Antibody variants against a helical face of ribosomal protein uS15

An arginine stands out from one helix of our target, with two antibody glutamates against its charge and a hydrophobic patch beside it. The target is the small ribosomal subunit protein uS15 from Chlamydia abortus, and the binder is an antibody Fv. Every structure and every change in binding here comes from computation, not measurement.

The target sequence is: MSLDKGTKEEITKKFQLHEKDTGSADVQIAILTEHITELKEHLKRSPKDQNSRLALLKLVGQRRKLLEYLNSTDTERYKNLISRLNLRK

The starting antibody is: VH: EVQLVQSGAEVKKPGSSVKVSCKASGYDFDLYAIHWVRQAPGQGLEWIGEIAPYFDEIKYNQKFKDRATLTVDKSTSTAYMELSSLRSEDTAVYYCARSDIIALFYLLDVWGQGTLVTVSS VL: DIQMTQSPSSVSASVGDRVTITCKASQSILDWLAWYQQKPGKSPKLLIYKAGNLASGVPSRFSDSGSGTDFTLTISSLQPEDFATYFCQQYFSLPLTFGGGTKVEIK

Predicted structure:
Amino acid sequence: MSLDKGTKEEITKKFQLHEKDTGSADVQIAILTEHITELKEHLKRSPKDQNSRLALLKLVGQRRKLLEYLNSTDTERYKNLISRLNLRK
Amino acid sequence: EVQLVQSGAEVKKPGSSVKVSCKASGYDFDLYAIHWVRQAPGQGLEWIGEIAPYFDEIKYNQKFKDRATLTVDKSTSTAYMELSSLRSEDTAVYYCARSDIIALFYLLDVWGQGTLVTVSS
Amino acid sequence: DIQMTQSPSSVSASVGDRVTITCKASQSILDWLAWYQQKPGKSPKLLIYKAGNLASGVPSRFSDSGSGTDFTLTISSLQPEDFATYFCQQYFSLPLTFGGGTKVEIK
């Protein structure tokens, strides 16, 4: 299960560090978070879907690495990003 | 039923090592990290570290980085915490607890029963 | 590291009393604070998380409030089974850190 293109573009614009930023840690973490949320909700409805479970775990691992990187290189940016992602709760 | 069951109490001499086990059951072991937390007699709680079994990722509290070793055996759903170069101030109850790796935060929702480690000369 | 300062260190109260415990973080943790109950000889038990989310089976007399740095646990009408030590814990970032605890004694 993959995140739709329109949602990716919207998230990229919200989290980009500058107009050409499509690959920064902030953008990648935000996209991963939305995709993880969609897979988690899907697995609540379809708990036997092993392909989606493996996809979920893979995305979680990618996000953990990026969060660790961001926190180690720019702790204040890490905190601001985490705060922004929490606003969707 | 979700459970974390720990190994029994241990008495150790200064300078030795201890290895505490934590067997998980009733949930998907890959979806949670195992944390280790200790409590000295009459004192508060101190976080030692976290291991995420699926990713083989370990994070240590800086205080314990040189003495603590966290491992897992995925085939038995068992986590281990080894603390070396023991001193009397390491006397504490050692707990394991789990957190959901999907969340952005580290909520410890289920705890083991605790393992008393006594370090005395 | 985020330091958690908890007060009071102990309180003695009667059954039916309202008990309030405070917890202060050294920097903002948003609303990512949990409260635990620990009875003598037992492991901590999760009570409340994310301001107002009661863990399963926790009575409604337990409530919390706060965000940012200042947090409060309230027991609206103390019961005999509530004597225990209570800990706050920030779960915003590693290392996880805990308040020093508040021992609630029922007189």

Numbering is sequential along each chain, not by an antibody scheme. I label antibody residues heavy-chain or light-chain; the residues they touch belong to the target. Broadly, the heavy chain covers target R53 to R64, and the light chain covers target K79 to K89. Each mutant is compared with the baseline, the best design so far.

We begin with heavy-chain L104E + light-chain Q27E. The leucine rests against R63 and L85, while the glutamine only grazes K79. Predicted affinity falls, and the baseline stays. Heavy-chain E104 lies against R64 and L67 instead, and light-chain E27 finds no steady partner. A charge probably suits the leucine's greasy niche poorly, though the edits are not tested separately.

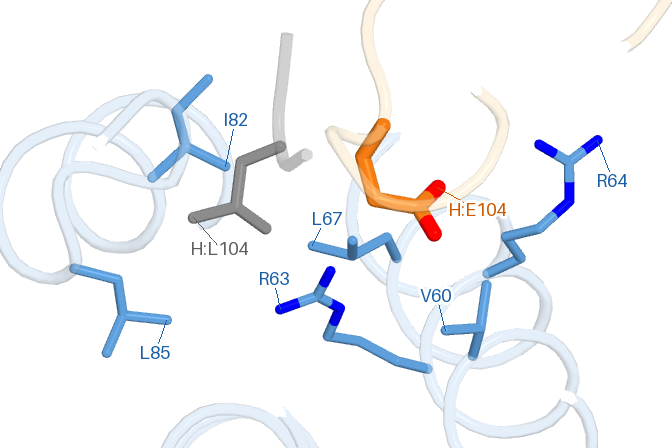
Heavy-chain L104E near target R63, R64, L67 and L85, with the old side chain gray, the new one orange and target residues blue. These views use one predicted model apiece and draw its polar contacts as dashes; only those that persist from model to model count as bonds in the text.

Now take heavy-chain E57L + light-chain W32S. The glutamate forms a salt bridge with R64, and the tryptophan covers I82 and N86. The modelled interface deteriorates, so neither edit is kept. Both replacements hardly reach the target, the pose shifts, and heavy-chain F55 leaves L57, V60 and G61. Losing a charge pair and a broad ring together plausibly loosens both chains.

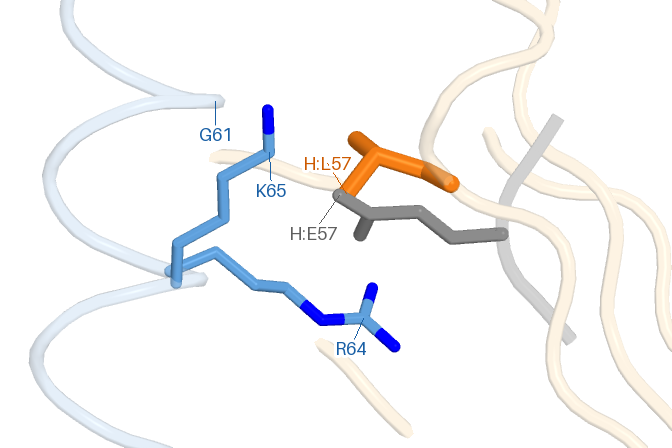
Heavy-chain E57L beside target G61, R64 and K65.

In light-chain Q27F + L30Q, the original glutamine skims K79 and the leucine sits on S83. Predicted affinity probably falls, and we keep the baseline. The phenylalanine reaches E76 and K79, and the new glutamine meets S83 and L87. However, light-chain W32 loses I82, a hydrophobic contact that may outweigh those additions.

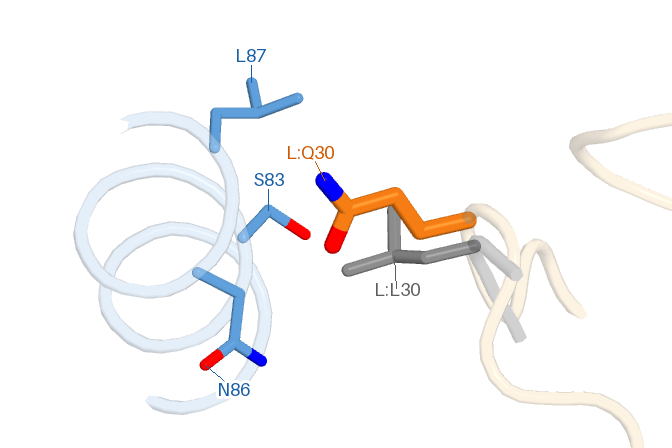
Light-chain L30Q with target S83, N86 and L87.

Next comes heavy-chain L31F + F55Y + I102A. The leucine touches L57, the phenylalanine spans L57, V60, G61 and R64, and the isoleucine's backbone hydrogen-bonds to R63. The modelled interface improves, making this our baseline. Heavy-chain F31 spreads across R53, L56 and L57, and heavy-chain Y55 hydrogen-bonds to the backbone of L57 and G61. Heavy-chain A102 keeps the R63 bond and meets K40. Fuller coverage of the target's leucines may help, but three edits share this result.

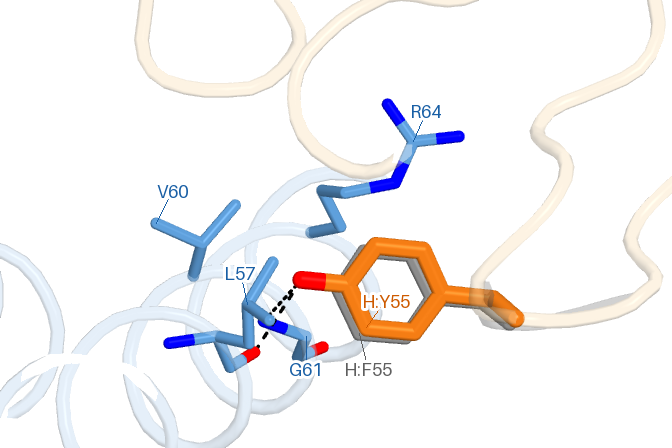
Heavy-chain F55Y against target L57, V60, G61 and R64.

Consider heavy-chain Y54F + A103S, where the tyrosine leans on L57 and the alanine brushes R63. Predicted affinity holds about level, and the baseline stands. The phenylalanine adds L54, the serine remains peripheral, and heavy-chain L104 loses L85. Small gains and losses may cancel.

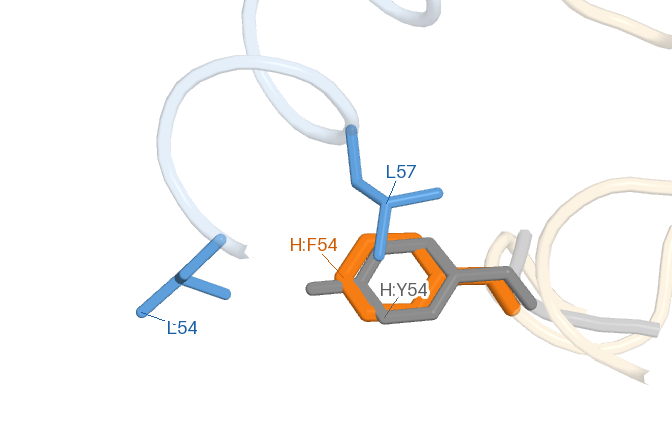
Heavy-chain Y54F beside target L54 and L57.

Heavy-chain K59H + light-chain L30E replaces a lysine close to the similarly charged R64 and a leucine touching I82 and S83. The modelled interface is about as good as before, so we keep neither. The histidine hydrogen-bonds to E68, and the glutamate to S83. Such surface bonds compete with water, which may limit their value.

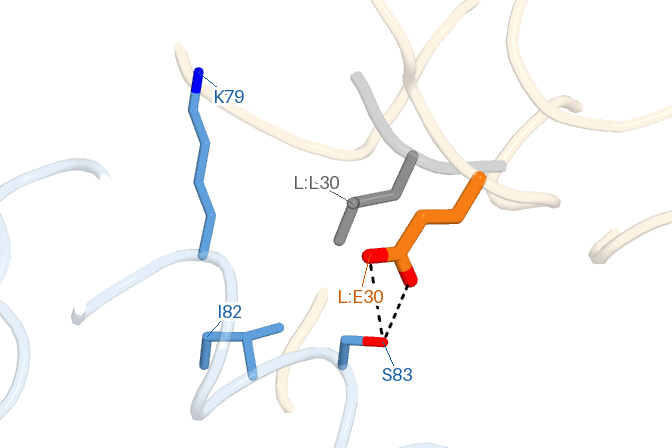
Light-chain L30E near target K79, I82 and S83.

What about heavy-chain Y55F alone? It removes the hydroxyl bonded to the backbone of L57 and G61. Predicted affinity hardly moves, and tyrosine stays in the baseline. The phenylalanine covers L57, V60, G61 and R64. The hydroxyl therefore seems dispensable, suggesting that the earlier gain owes more to heavy-chain L31F, I102A or both.

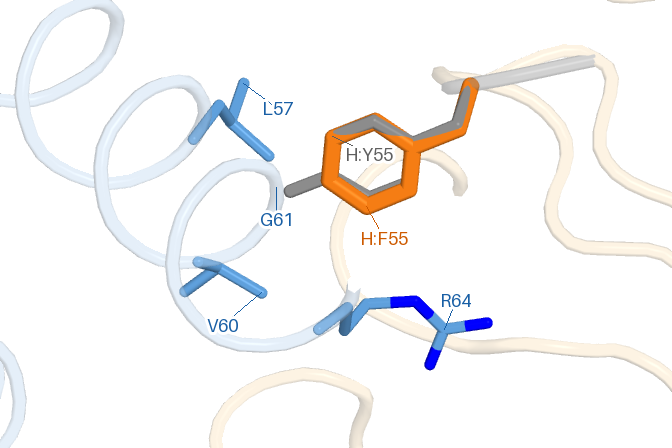
Heavy-chain Y55F with target L57, V60, G61 and R64.

We turn to light-chain W32F + F92I. The tryptophan contacts I82 and N86, and the phenylalanine contacts Y78 and K79. Predicted affinity rises slightly, and both edits carry forward. The smaller ring keeps the tryptophan's partners, while the isoleucine touches K79 and bonds through its backbone to Y78. Light-chain S28 and L30 also engage K79, so less bulk may let these loops settle closer.

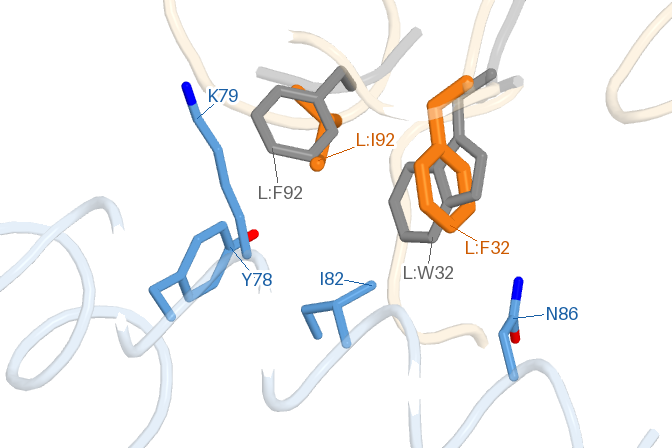
Light-chain W32F + F92I among target Y78, K79, I82 and N86.

Light-chain L30Y changes a leucine now lying on K79 and S83. There is a slight improvement in the modelled interface, and the tyrosine joins the baseline. It retains both partners and adds packing and a hydrogen bond with N80. A side chain able to hydrogen-bond may suit this polar rim a little better.

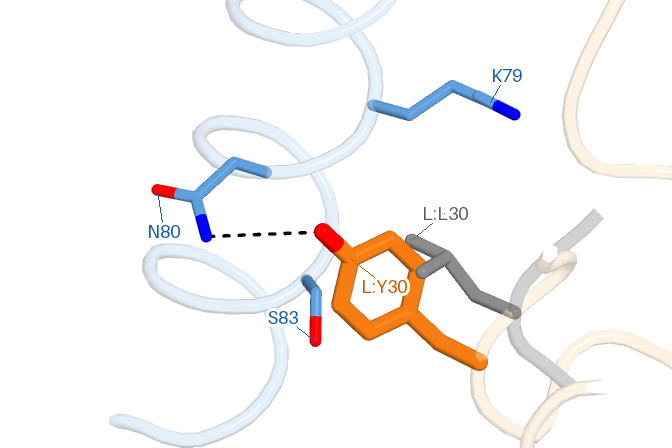
Light-chain L30Y against target K79, N80 and S83.

At the same position, light-chain Y30E replaces that ring over K79, N80 and S83. Predicted affinity is essentially unchanged, so tyrosine remains. The glutamate touches S83 and hydrogen-bonds to it. One polar contact apparently substitutes for another, and since glutamate also matched leucine in a paired mutant, any preference here looks weak.

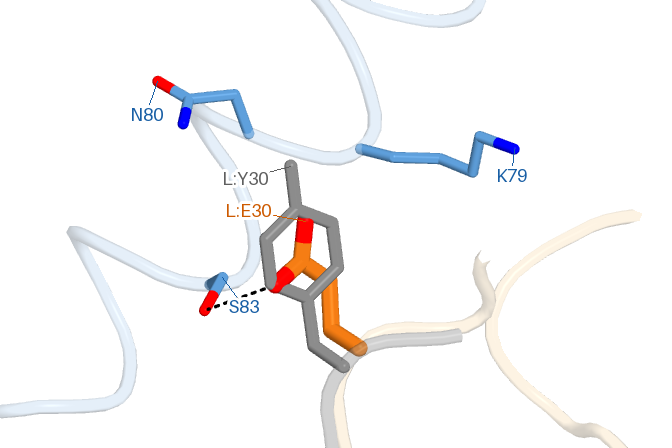
Light-chain Y30E beside target K79, N80 and S83.

With heavy-chain Y106F + light-chain S93I, both original residues just skirt Y78. The modelled interface improves slightly, giving a new baseline. The phenylalanine still makes only glancing contact, but the isoleucine nestles against Y78 and K79, while light-chain I92 loses its bond to Y78. Added nonpolar packing is a plausible reason, although neither edit is isolated.

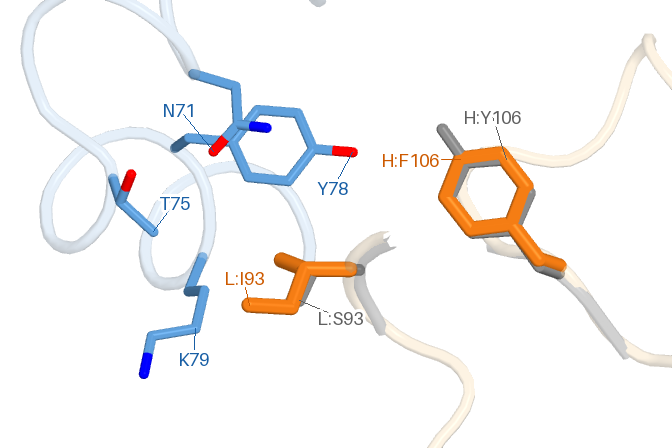
Light-chain S93I + heavy-chain Y106F near target N71, T75, Y78 and K79.

Light-chain Y30Q + K50Y exchanges the tyrosine on K79, N80 and S83 and a lysine against N86. We see little change in predicted affinity and retain the baseline. The glutamine preserves the N80 hydrogen bond, and the new tyrosine takes over at N86, so each may simply do its predecessor's job.

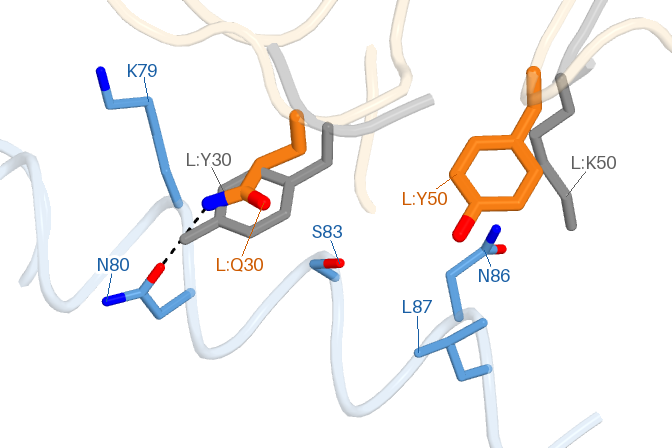
Light-chain Y30Q + K50Y with target K79, N80, S83 and N86.

In heavy-chain Y55S + D100Y, the original tyrosine bonds to the target backbone and covers V60, G61 and R64, while the aspartate pairs with K40. The modelled interface comes out about even, leaving the baseline in place. The serine has no stable contact, and the new tyrosine scarcely reaches K40. A salt bridge from heavy-chain E50 to R64 appears, but the contacts do not fully explain this tolerance.

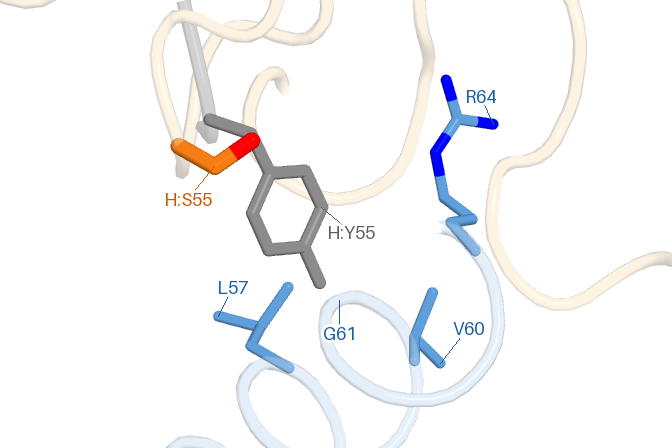
Heavy-chain Y55S near target L57, V60, G61 and R64.

Now consider heavy-chain D28W + F31R + light-chain F32Y. The aspartate pairs with R53, heavy-chain F31 covers R53, L56 and L57, and light-chain F32 meets I82, S83 and N86. Predicted affinity stays much the same, and none is adopted. The tryptophan takes over R53, L56 and L57, and the tyrosine hydrogen-bonds to N86 and the I82 backbone. These contacts may offset lost salt bridges and the new arginine's proximity to positive K40.

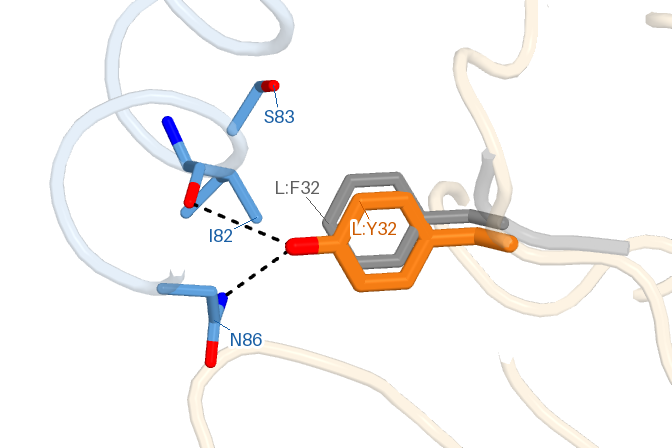
Light-chain F32Y against target I82, S83 and N86.

Heavy-chain Y54F + Y55F + A102V alters two tyrosines along target L57 to R64, and an alanine touching K40 and bonded to R63. The modelled interface neither improves nor deteriorates appreciably, so the baseline holds. Both rings stay on the patch, and the valine loses K40 but keeps the backbone bond. Again, the hydroxyls seem to matter little.

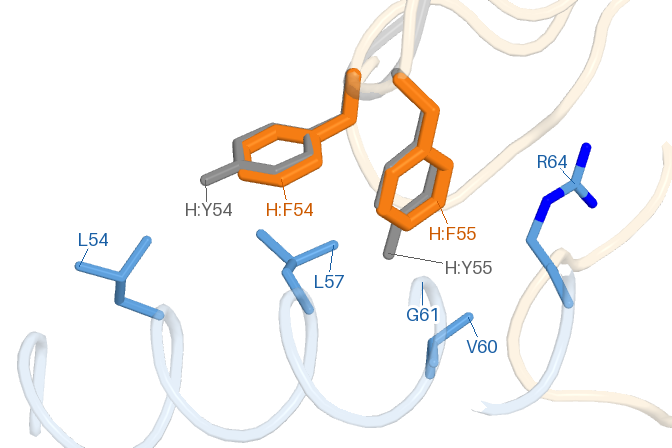
Heavy-chain Y54F + Y55F with target L54, L57, V60, G61 and R64.

The best design overall carries heavy-chain L31F + F55Y + I102A + Y106F and light-chain L30Y + W32F + F92I + S93I. Its predicted affinity is far above the start's, and its interface is modelled with confidence.

Its sequence is: VH: EVQLVQSGAEVKKPGSSVKVSCKASGYDFDFYAIHWVRQAPGQGLEWIGEIAPYYDEIKYNQKFKDRATLTVDKSTSTAYMELSSLRSEDTAVYYCARSDIAALFFLLDVWGQGTLVTVSS VL: DIQMTQSPSSVSASVGDRVTITCKASQSIYDFLAWYQQKPGKSPKLLIYKAGNLASGVPSRFSDSGSGTDFTLTISSLQPEDFATYFCQQYIILPLTFGGGTKVEIK

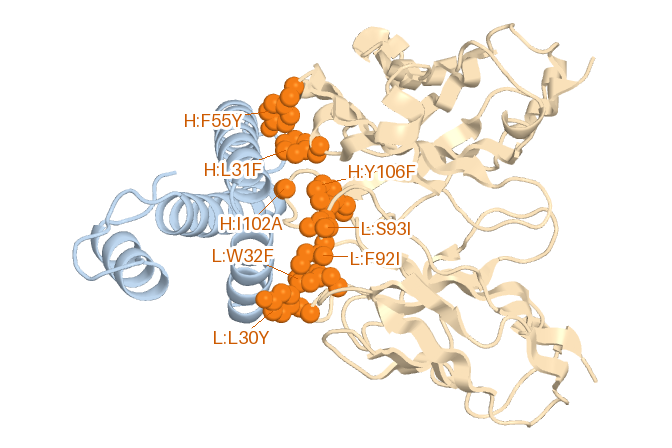
The final complex, with the target pale blue, the antibody pale orange and side chains that differ from the start as orange spheres.

So what does this target want? The predictions favor hydrophobic cover over target L56, L57 and V60, supplied here by heavy-chain F31, Y54, Y55 and I101, though individual rings can be replaced alongside other edits. They favor acidic partners for the surrounding positive charges: heavy-chain D28 and D30 at R53, and heavy-chain E57 at R64 and K65. Target R63 takes a backbone bond from heavy-chain position 102 and nonpolar packing from heavy-chain L104.

Along target Y78 to N86, the predictions favor an aromatic ring at light-chain 32 and, mildly, isoleucines at light-chain 92 and 93 and a hydrogen-bonding side chain at light-chain 30. On the evidence of paired edits, they disfavor a negative charge at heavy-chain 104, and removing the heavy-chain 57 acid together with the light-chain 32 ring. Extra hydroxyls on rings that already pack well bring little predicted benefit.